# Minibinder interface with L-dopachrome isomerase

Target, L-dopachrome isomerase from Candidatus Kentron sp. FM (possibly one domain of the protein): MPYLKIQTNVTTADSSANSADEKAILTRIAAGIAAQLGKPERYMMGAIDTGCTLVFGGSDEPAAFVELKGIGLPEARAAELSEALCSSISTELGIPPDRIYIVFADIPRALWGWNGGTF

Starting binder, 94 residues: SLRKIIRANKRFAKRAERRVYKNKGNSKKALKIADKAFKKLEKNIKKYGLGKLNPGLNELVKKAAKLKKSGKLTVQWAPMLFDNFAIEFQRLLQ

A model of the two together, with the target as the first chain:
């Protein structure tokens, strides 16, 4: 049940429809995180927004804001997940790790809806 | 030890998830596997008092029973519930 959202000012292409590249990048990052969580990739949802208006420290240099939400996402694992996410985002999008913010959220089962119900 | 029992049930739930998912093309077989696994988890949760330590385990047992009674314990729902059991067992280890 995890959800990964990436927002970045980095563009994957200047004027081309590079949605295939964005999908491939997102798929690789999401698959890596699903594996690290010990979750089948089929439970992983991901979204990526590139070319957003984003500033960090008054600068529009490459940056990202990342959200990882899940049922049973333990605080004790946040540091390792941060390392993995920063590494893969930096590799895929060229964003320095010191310009990546990540928010982790452990979501109660009753607040996660799916298939007309909750968990 | 109680921690060993919790880890064993977490692994069992993860295996049950995979087995049901692997058999999702044969609904009768998949749901038979699921029913047997839910009964085993319920028995162990009661035997070792795990629902008292984490009420979320009792909630999942009740949810599986409700879905079964209403005909909604499908090959889609069953693996998801086993994954949720694994999460709740993991909470007891952390």
């Amino acid at each position: 049940m995890p959800y990964l959202k990436i927002q970045t000012n980095v563009t994957t292409a200047d004027s081309s429809a590079n949605s295939a590249d964005e999908k491939a990048i997102l798929t690789r990052i999401a698959a890596g995180i699903a594996a690290q969580l010990g979750k089948p990739e089929r439970y992983m949802m991901g979204a990526i927004d590139t070319g957003c208006t984003l500033v960090f420290g008054g600068s529009d240099e490459p940056a990202a804001f990342v959200e990882l939400k899940g049922i049973g996402l333990p605080e004790a694992r946040a540091a390792e997940l941060s390392e993995a996410l920063c590494s893969s985002i930096s590799t895929e999008l060229g964003i320095p790790p010191d310009r990546i913010y990540i928010v982790f959220a452990d979501i109660p089962r009753a607040l996660w809806g799916w298939n007309g119900g909750t968990f | 030890s109680l921690r060993k029992i919790i880890r064993a049930n977490k692994r069992f739930a993860k295996r049950a998830e995979r087995r049901v998912y692997k058999n999702k093309g044969n609904s009768k077989k998949a749901l038979k596997i699921a029913d047997k696994a839910f009964k085993k988890l319920e028995k162990n949760i009661k035997k070792y008092g795990l629902g008292k330590l984490n009420p979320g385990l009792n909630e999942l047992v009740k949810k599986a029973a409700k879905l079964k009674k209403s005909g909604k314990l499908t090959v889609q729902w069953a693996p998801m519930l086993f994954d949720n059991f694994a999460i709740e067992f993991q909470r007891l280890l952390q």

The site combines the target's aromatic residues Y43, W114 and F119 and nonpolar M1 and I71 with the charged side chains K39, R42, D106 and R109. Binder helix 4 runs across it, while helix 1 reaches R42 and Y43, and helix 3 reaches R109, T118 and F119.

All structures here are models, and every binding outcome is a prediction drawn from them, not a measurement. Each design makes one substitution in the parent sequence, the best binder up to that point, and is compared with it.

## Helices 3 and 4 around target F119 and R109

N84E is predicted to be damaging. Binder N84, on helix 4, rests against target R109 and F119, and with glutamate there the model cannot place the binder reliably. A nearby arginine might seem to invite an acid, but a longer, charged side chain may fit poorly beside the phenylalanine ring.

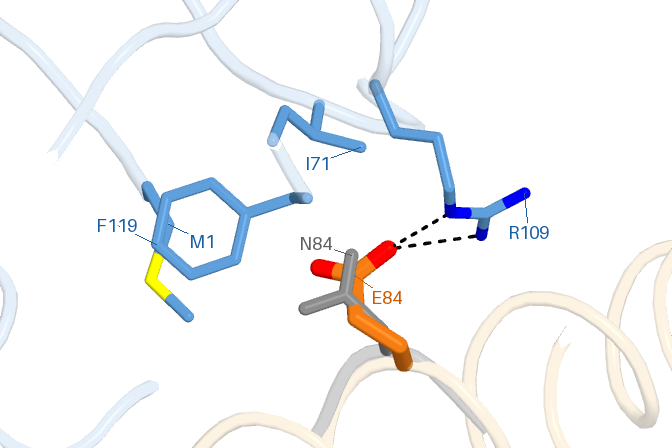
N84E beside target M1, I71, R109 and F119, with the old side chain in gray, the new one in orange and target residues in blue. Each close-up shows one of several predicted models, with close polar atoms joined by dashes; the description keeps to bonds found in a majority of the models.

With W77S, computed binding goes down. The binder's tryptophan, also on helix 4, lies across target W114, G117, T118 and F119, whereas the serine design has no dependable binding geometry. A small polar group probably cannot replace the broad surface that the indole ring offers this loop.

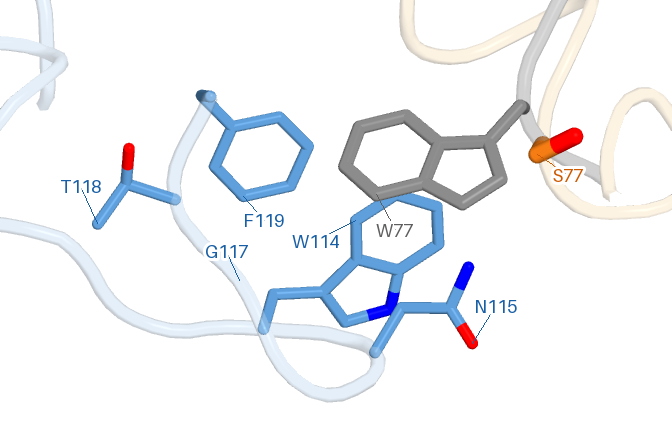
W77S with target W114, N115, G117, T118 and F119.

E59D is predicted to be neutral. The shorter acid on helix 3 keeps the salt bridge to target R109, although binder N84 loses touch with that arginine. Either length of acid appears to serve, and the parent sequence stays as it is.

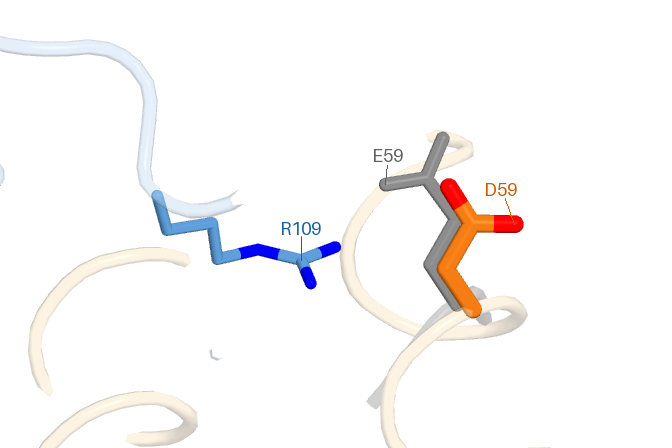
E59D next to target R109.

## The surface around target R42 and Y43

P79V is predicted to be tolerated, with no clear gain. Proline on binder helix 4 only grazes target Y43, and valine makes fuller contact with it. That extra nonpolar contact seems to count for little, and the substitution is not kept.

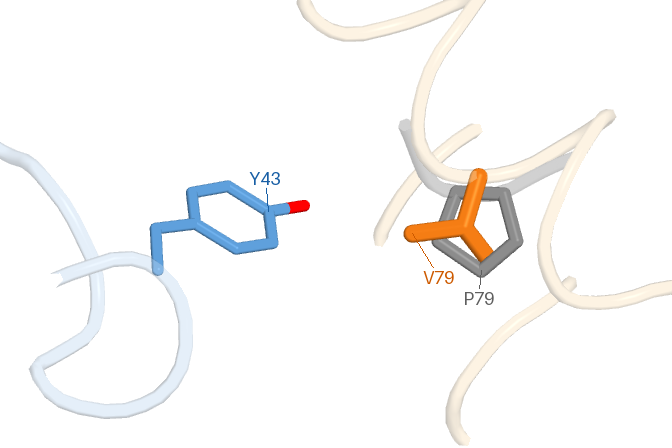
P79V next to target Y43.

Y21D leaves computed binding about level. On binder helix 1, the tyrosine's contact with target R42 gives way to a salt bridge from aspartate. Meanwhile binder E17 loses its own bridge to R42, and binder N84 separates from target R109. One ion pair may simply be replacing another, and the tyrosine stays.

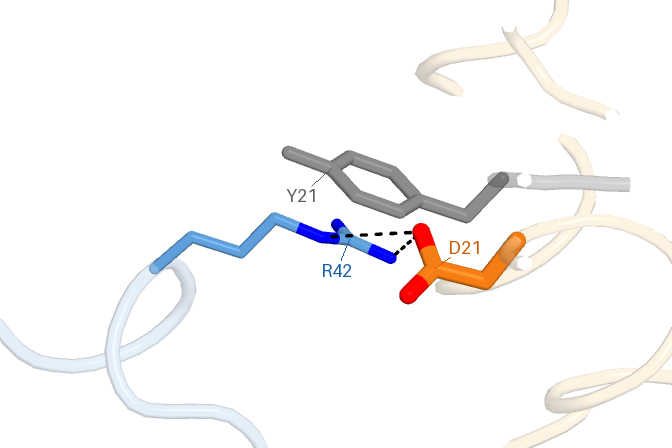
Y21D next to target R42.

M80R is predicted to be advantageous, and this design becomes the parent sequence. Methionine in the middle of helix 4 sits among target M1, Y43, W114 and F119, and arginine touches the same residues, so the contacts alone do not explain the gain. One possibility is that arginine keeps a long, flexible stem while adding a positive group that interacts well with aromatic rings.

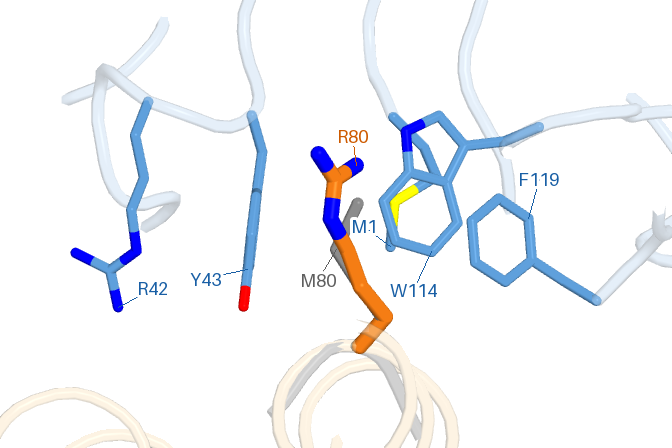
M80R among target M1, R42, Y43, W114 and F119.

## Contacts with target D106, R109 and K39

Computed binding falls sharply with R91M. Near the end of helix 4, binder R91 forms a salt bridge with target D106. Methionine has a similar reach but no charge, and the model no longer settles on a reliable complex. The ion pair probably helps anchor this end of the helix.

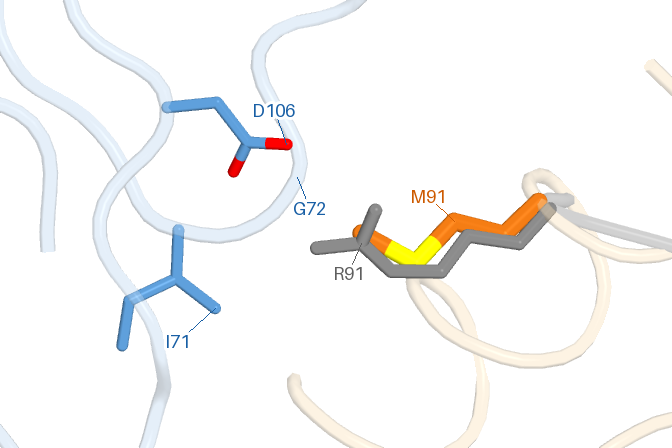
R91M, overlaid on the earlier design's pose, with target I71, G72 and D106.

L60Y is predicted to be deleterious. Leucine on binder helix 3 leans against target R109, while the tyrosine design leaves the binder's placement uncertain. Tyrosine can pair well with arginine, but here its larger, rigid ring may not fit the space that leucine occupies.

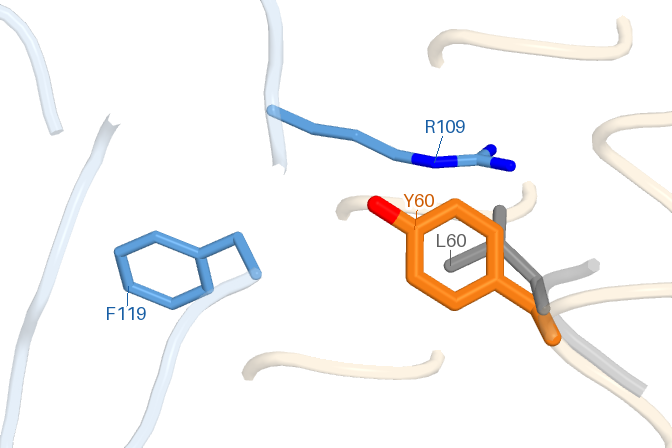
L60Y with target R109 and F119.

D83G is predicted to be severely damaging. Binder D83, on helix 4, touches target M1, K39 and Y43 and forms a salt bridge with K39. The glycine design yields no trustworthy arrangement of the two proteins. Losing the side chain removes a polar partner for the lysine, and glycine may also loosen the helix.

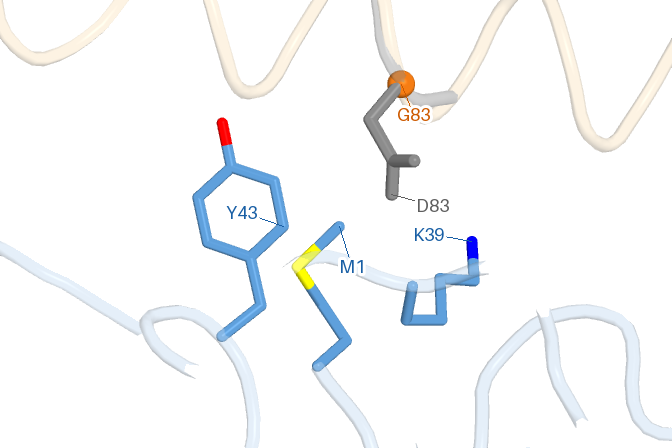
D83G, overlaid on the earlier design's pose, with target M1, K39 and Y43.

## Binder side chains facing target F119

N84Y sends computed binding steeply down. The asparagine's contacts with target R109 and F119 have no clear counterpart, because the tyrosine design cannot be positioned with confidence. Taken with the glutamate result, this suggests that there is little room for a side chain longer than asparagine.

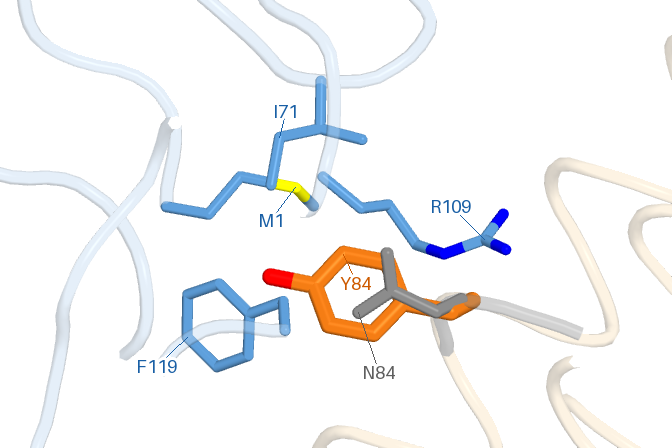
N84Y with target M1, I71, R109 and F119.

N84V is predicted to be beneficial and joins M80R in the parent sequence. Valine keeps the contacts with target R109 and F119, though binder I87 loses a contact with target K39. A compact nonpolar group plausibly suits the phenylalanine ring and the arginine's hydrocarbon stem better than an amide does, without the length of glutamate or the bulk of tyrosine.

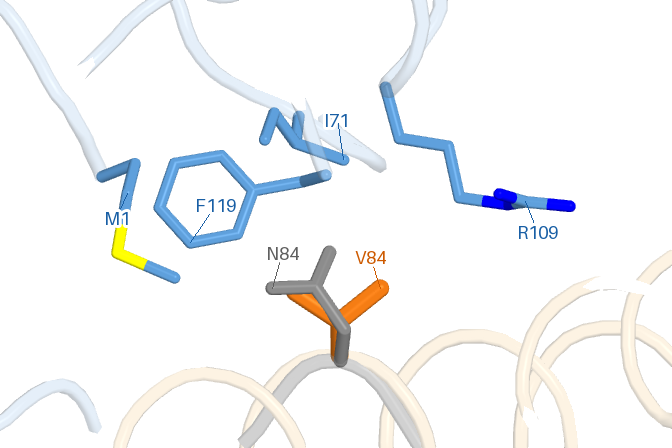
N84V with target M1, I71, R109 and F119.

K63R is predicted to be neutral and is not retained. Lysine on helix 3 hydrogen bonds to the backbone of target T118 and F119 and touches F119. Arginine preserves these interactions and adds a further hydrogen bond and close contact with T118, but brings its positive charge near target R109.

Elsewhere, binder K14 approaches the like-charged target K39, and the salt bridges from binder E17 to target R42 and binder E88 to target R109 disappear, as does a backbone hydrogen bond from binder G56 to R109. The gains and losses may roughly cancel.

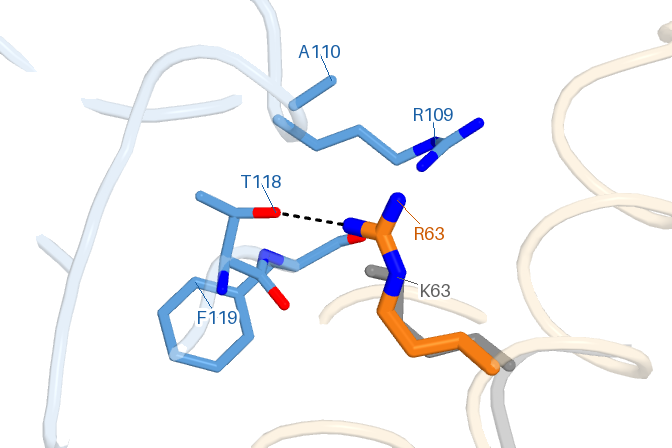
K63R with target R109, A110, T118 and F119.

## Helix 4 along target K39, R42 and Y43

With P79E, computed binding goes up substantially, and the substitution enters the parent sequence. Where proline only brushes target Y43, glutamate lies against it, hydrogen bonds to it and forms a salt bridge with target R42. Binder R80 also gains a hydrogen bond to the R42 backbone.

In exchange, binder E17 loses its bridge to R42, and target R109 loses its bridge to binder E59 and its hydrogen bond to G56, while E59 and E88 now rest against it. Since valine also replaces the proline and makes little difference, the benefit probably comes from glutamate's polar interactions.

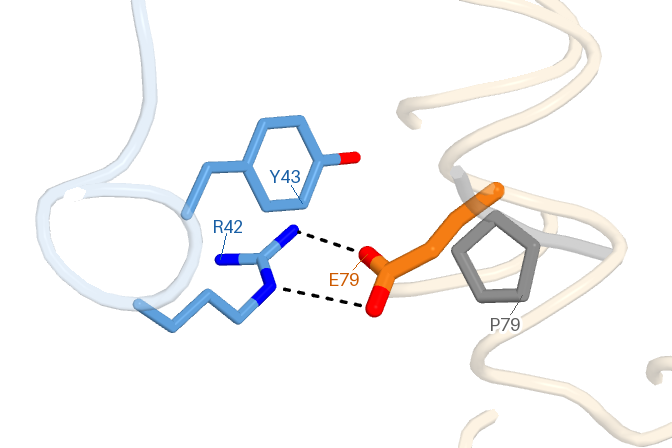
P79E with target R42 and Y43.

D83L is predicted to be strongly deleterious. Leucine retains the aspartate's contact with target Y43 but loses all interaction with target K39. Binder E79 also comes away from Y43, and binder W77 from target N115, although binder E17 recovers its bridge to target R42. A nonpolar group likely leaves the lysine without a partner and disturbs the neighboring contacts.

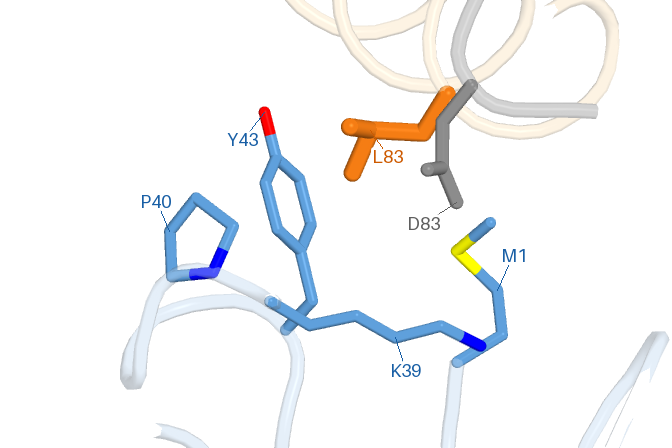
D83L with target M1, K39, P40 and Y43.

D83N is predicted to be tolerated, leaving the parent sequence unchanged. Asparagine replaces the salt bridge to target K39 with a hydrogen bond and touches target M1 and Y43. Set against glycine and leucine, this suggests that the position needs a polar partner for the lysine, and that a full negative charge is optional.

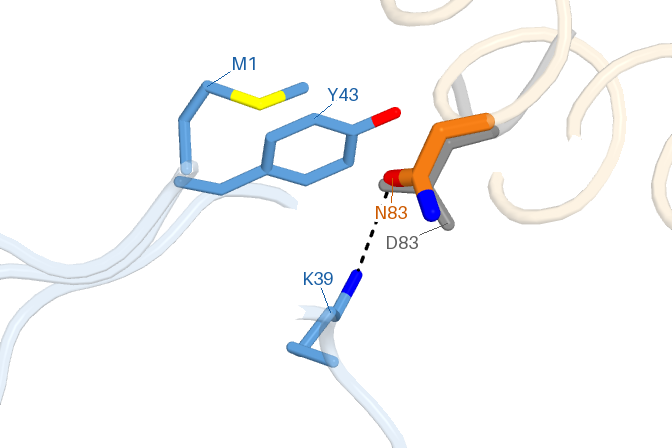
D83N with target M1, K39 and Y43.

## The aromatic cluster and neighboring target R109

Computed binding drops a long way with R80F. Phenylalanine touches target M1, Y43, W114 and F119 just as arginine does, but cannot form its hydrogen bond to the backbone of target R42. Binder W77 loses contact with target N115, while binder E59 regains its bridge to target R109. Aromatic surroundings apparently do not make a rigid ring a good substitute for arginine's flexible stem and charged tip.

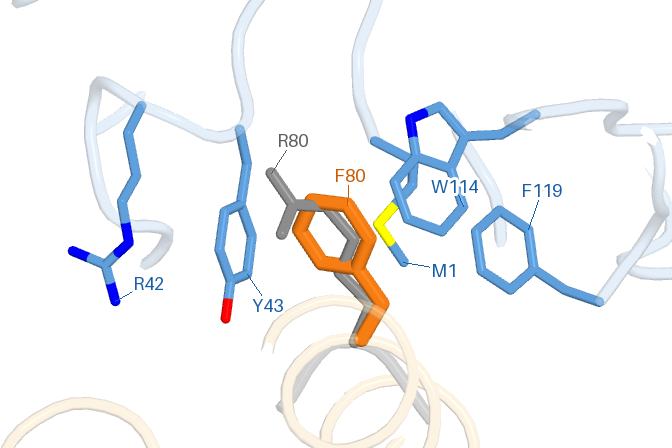
R80F among target M1, R42, Y43, W114 and F119.

E59R is predicted to be damaging. In the parent sequence, this helix 3 glutamate touches target R109 without forming a salt bridge. Arginine keeps the contact but places one positive charge close to another. Repulsion is the likely cost, consistent with aspartate being accepted at the same position.

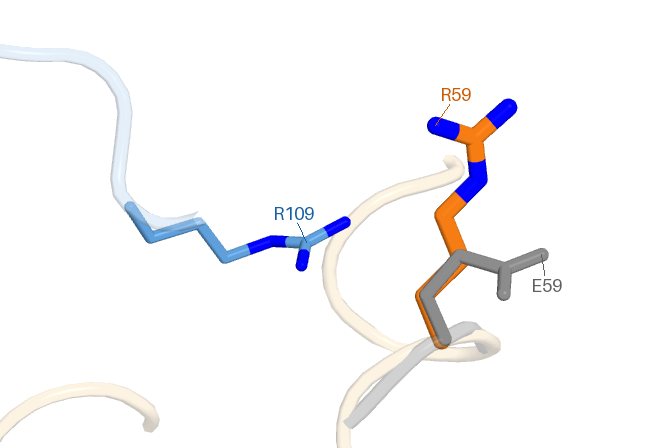
E59R next to target R109.

R80E is predicted to be highly deleterious. Glutamate still touches target Y43, W114 and F119, but loses target M1 and the hydrogen bond to the R42 backbone. Binder V84 picks up M1 and binder E59 bridges to target R109 again, while binder W77 parts from target N115. A carboxylate probably suits the aromatic faces poorly, and it cannot donate a hydrogen bond to the backbone.

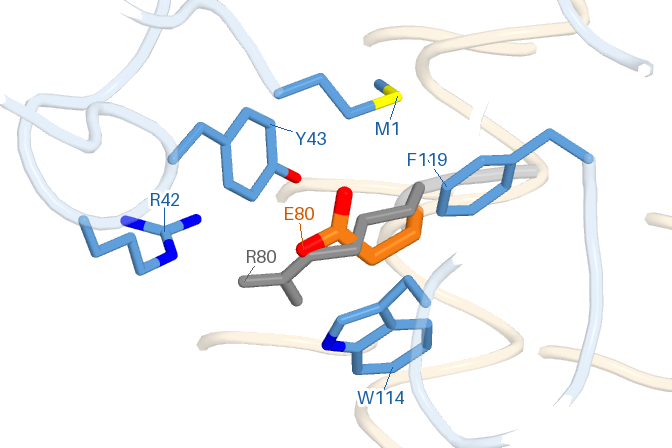
R80E among target M1, R42, Y43, W114 and F119.

## What the predictions favor

The best design overall carries P79E+M80R+N84V. Its interface is modeled with confidence, and its predicted binding is much better than that of the starting binder.

Final binder: SLRKIIRANKRFAKRAERRVYKNKGNSKKALKIADKAFKKLEKNIKKYGLGKLNPGLNELVKKAAKLKKSGKLTVQWAERLFDVFAIEFQRLLQ

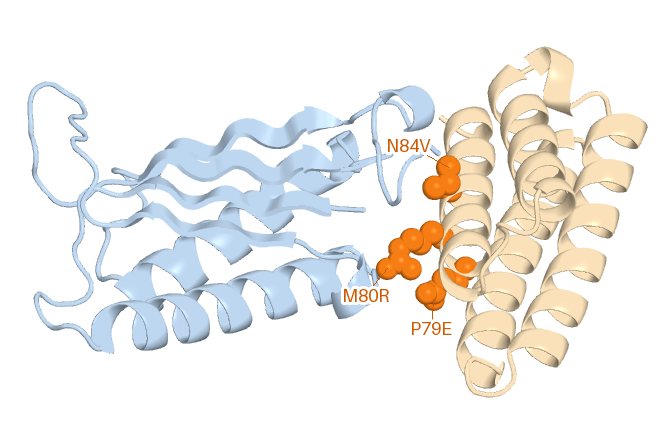
The whole final complex, with the target in pale blue, the binder in pale orange and the side chains that differ from the start as orange spheres.

The predictions favor an interface carried mainly by binder helix 4. At its center they prefer a large aromatic residue at 77 against the target's W114 to F119 loop, arginine at 80 among the target's aromatic rings, and a compact nonpolar side chain such as valine at 84 against target R109 and F119.

Around that center, they favor polar partners for the target's charges: glutamate at binder position 79 for R42 and Y43, aspartate or asparagine at 83 for K39, and arginine at 91 for D106. On helix 3, an acid at 59 and leucine at 60 suit target R109. Binder positions 21 and 63 accept the alternatives tried, without a computed gain.

The models argue against shrinking the binder's W77, placing phenylalanine or an acid at 80, putting longer or bulkier side chains at 60 or 84, removing the polar group at 83 or the charge at 91, and facing target R109 with a positive charge at 59.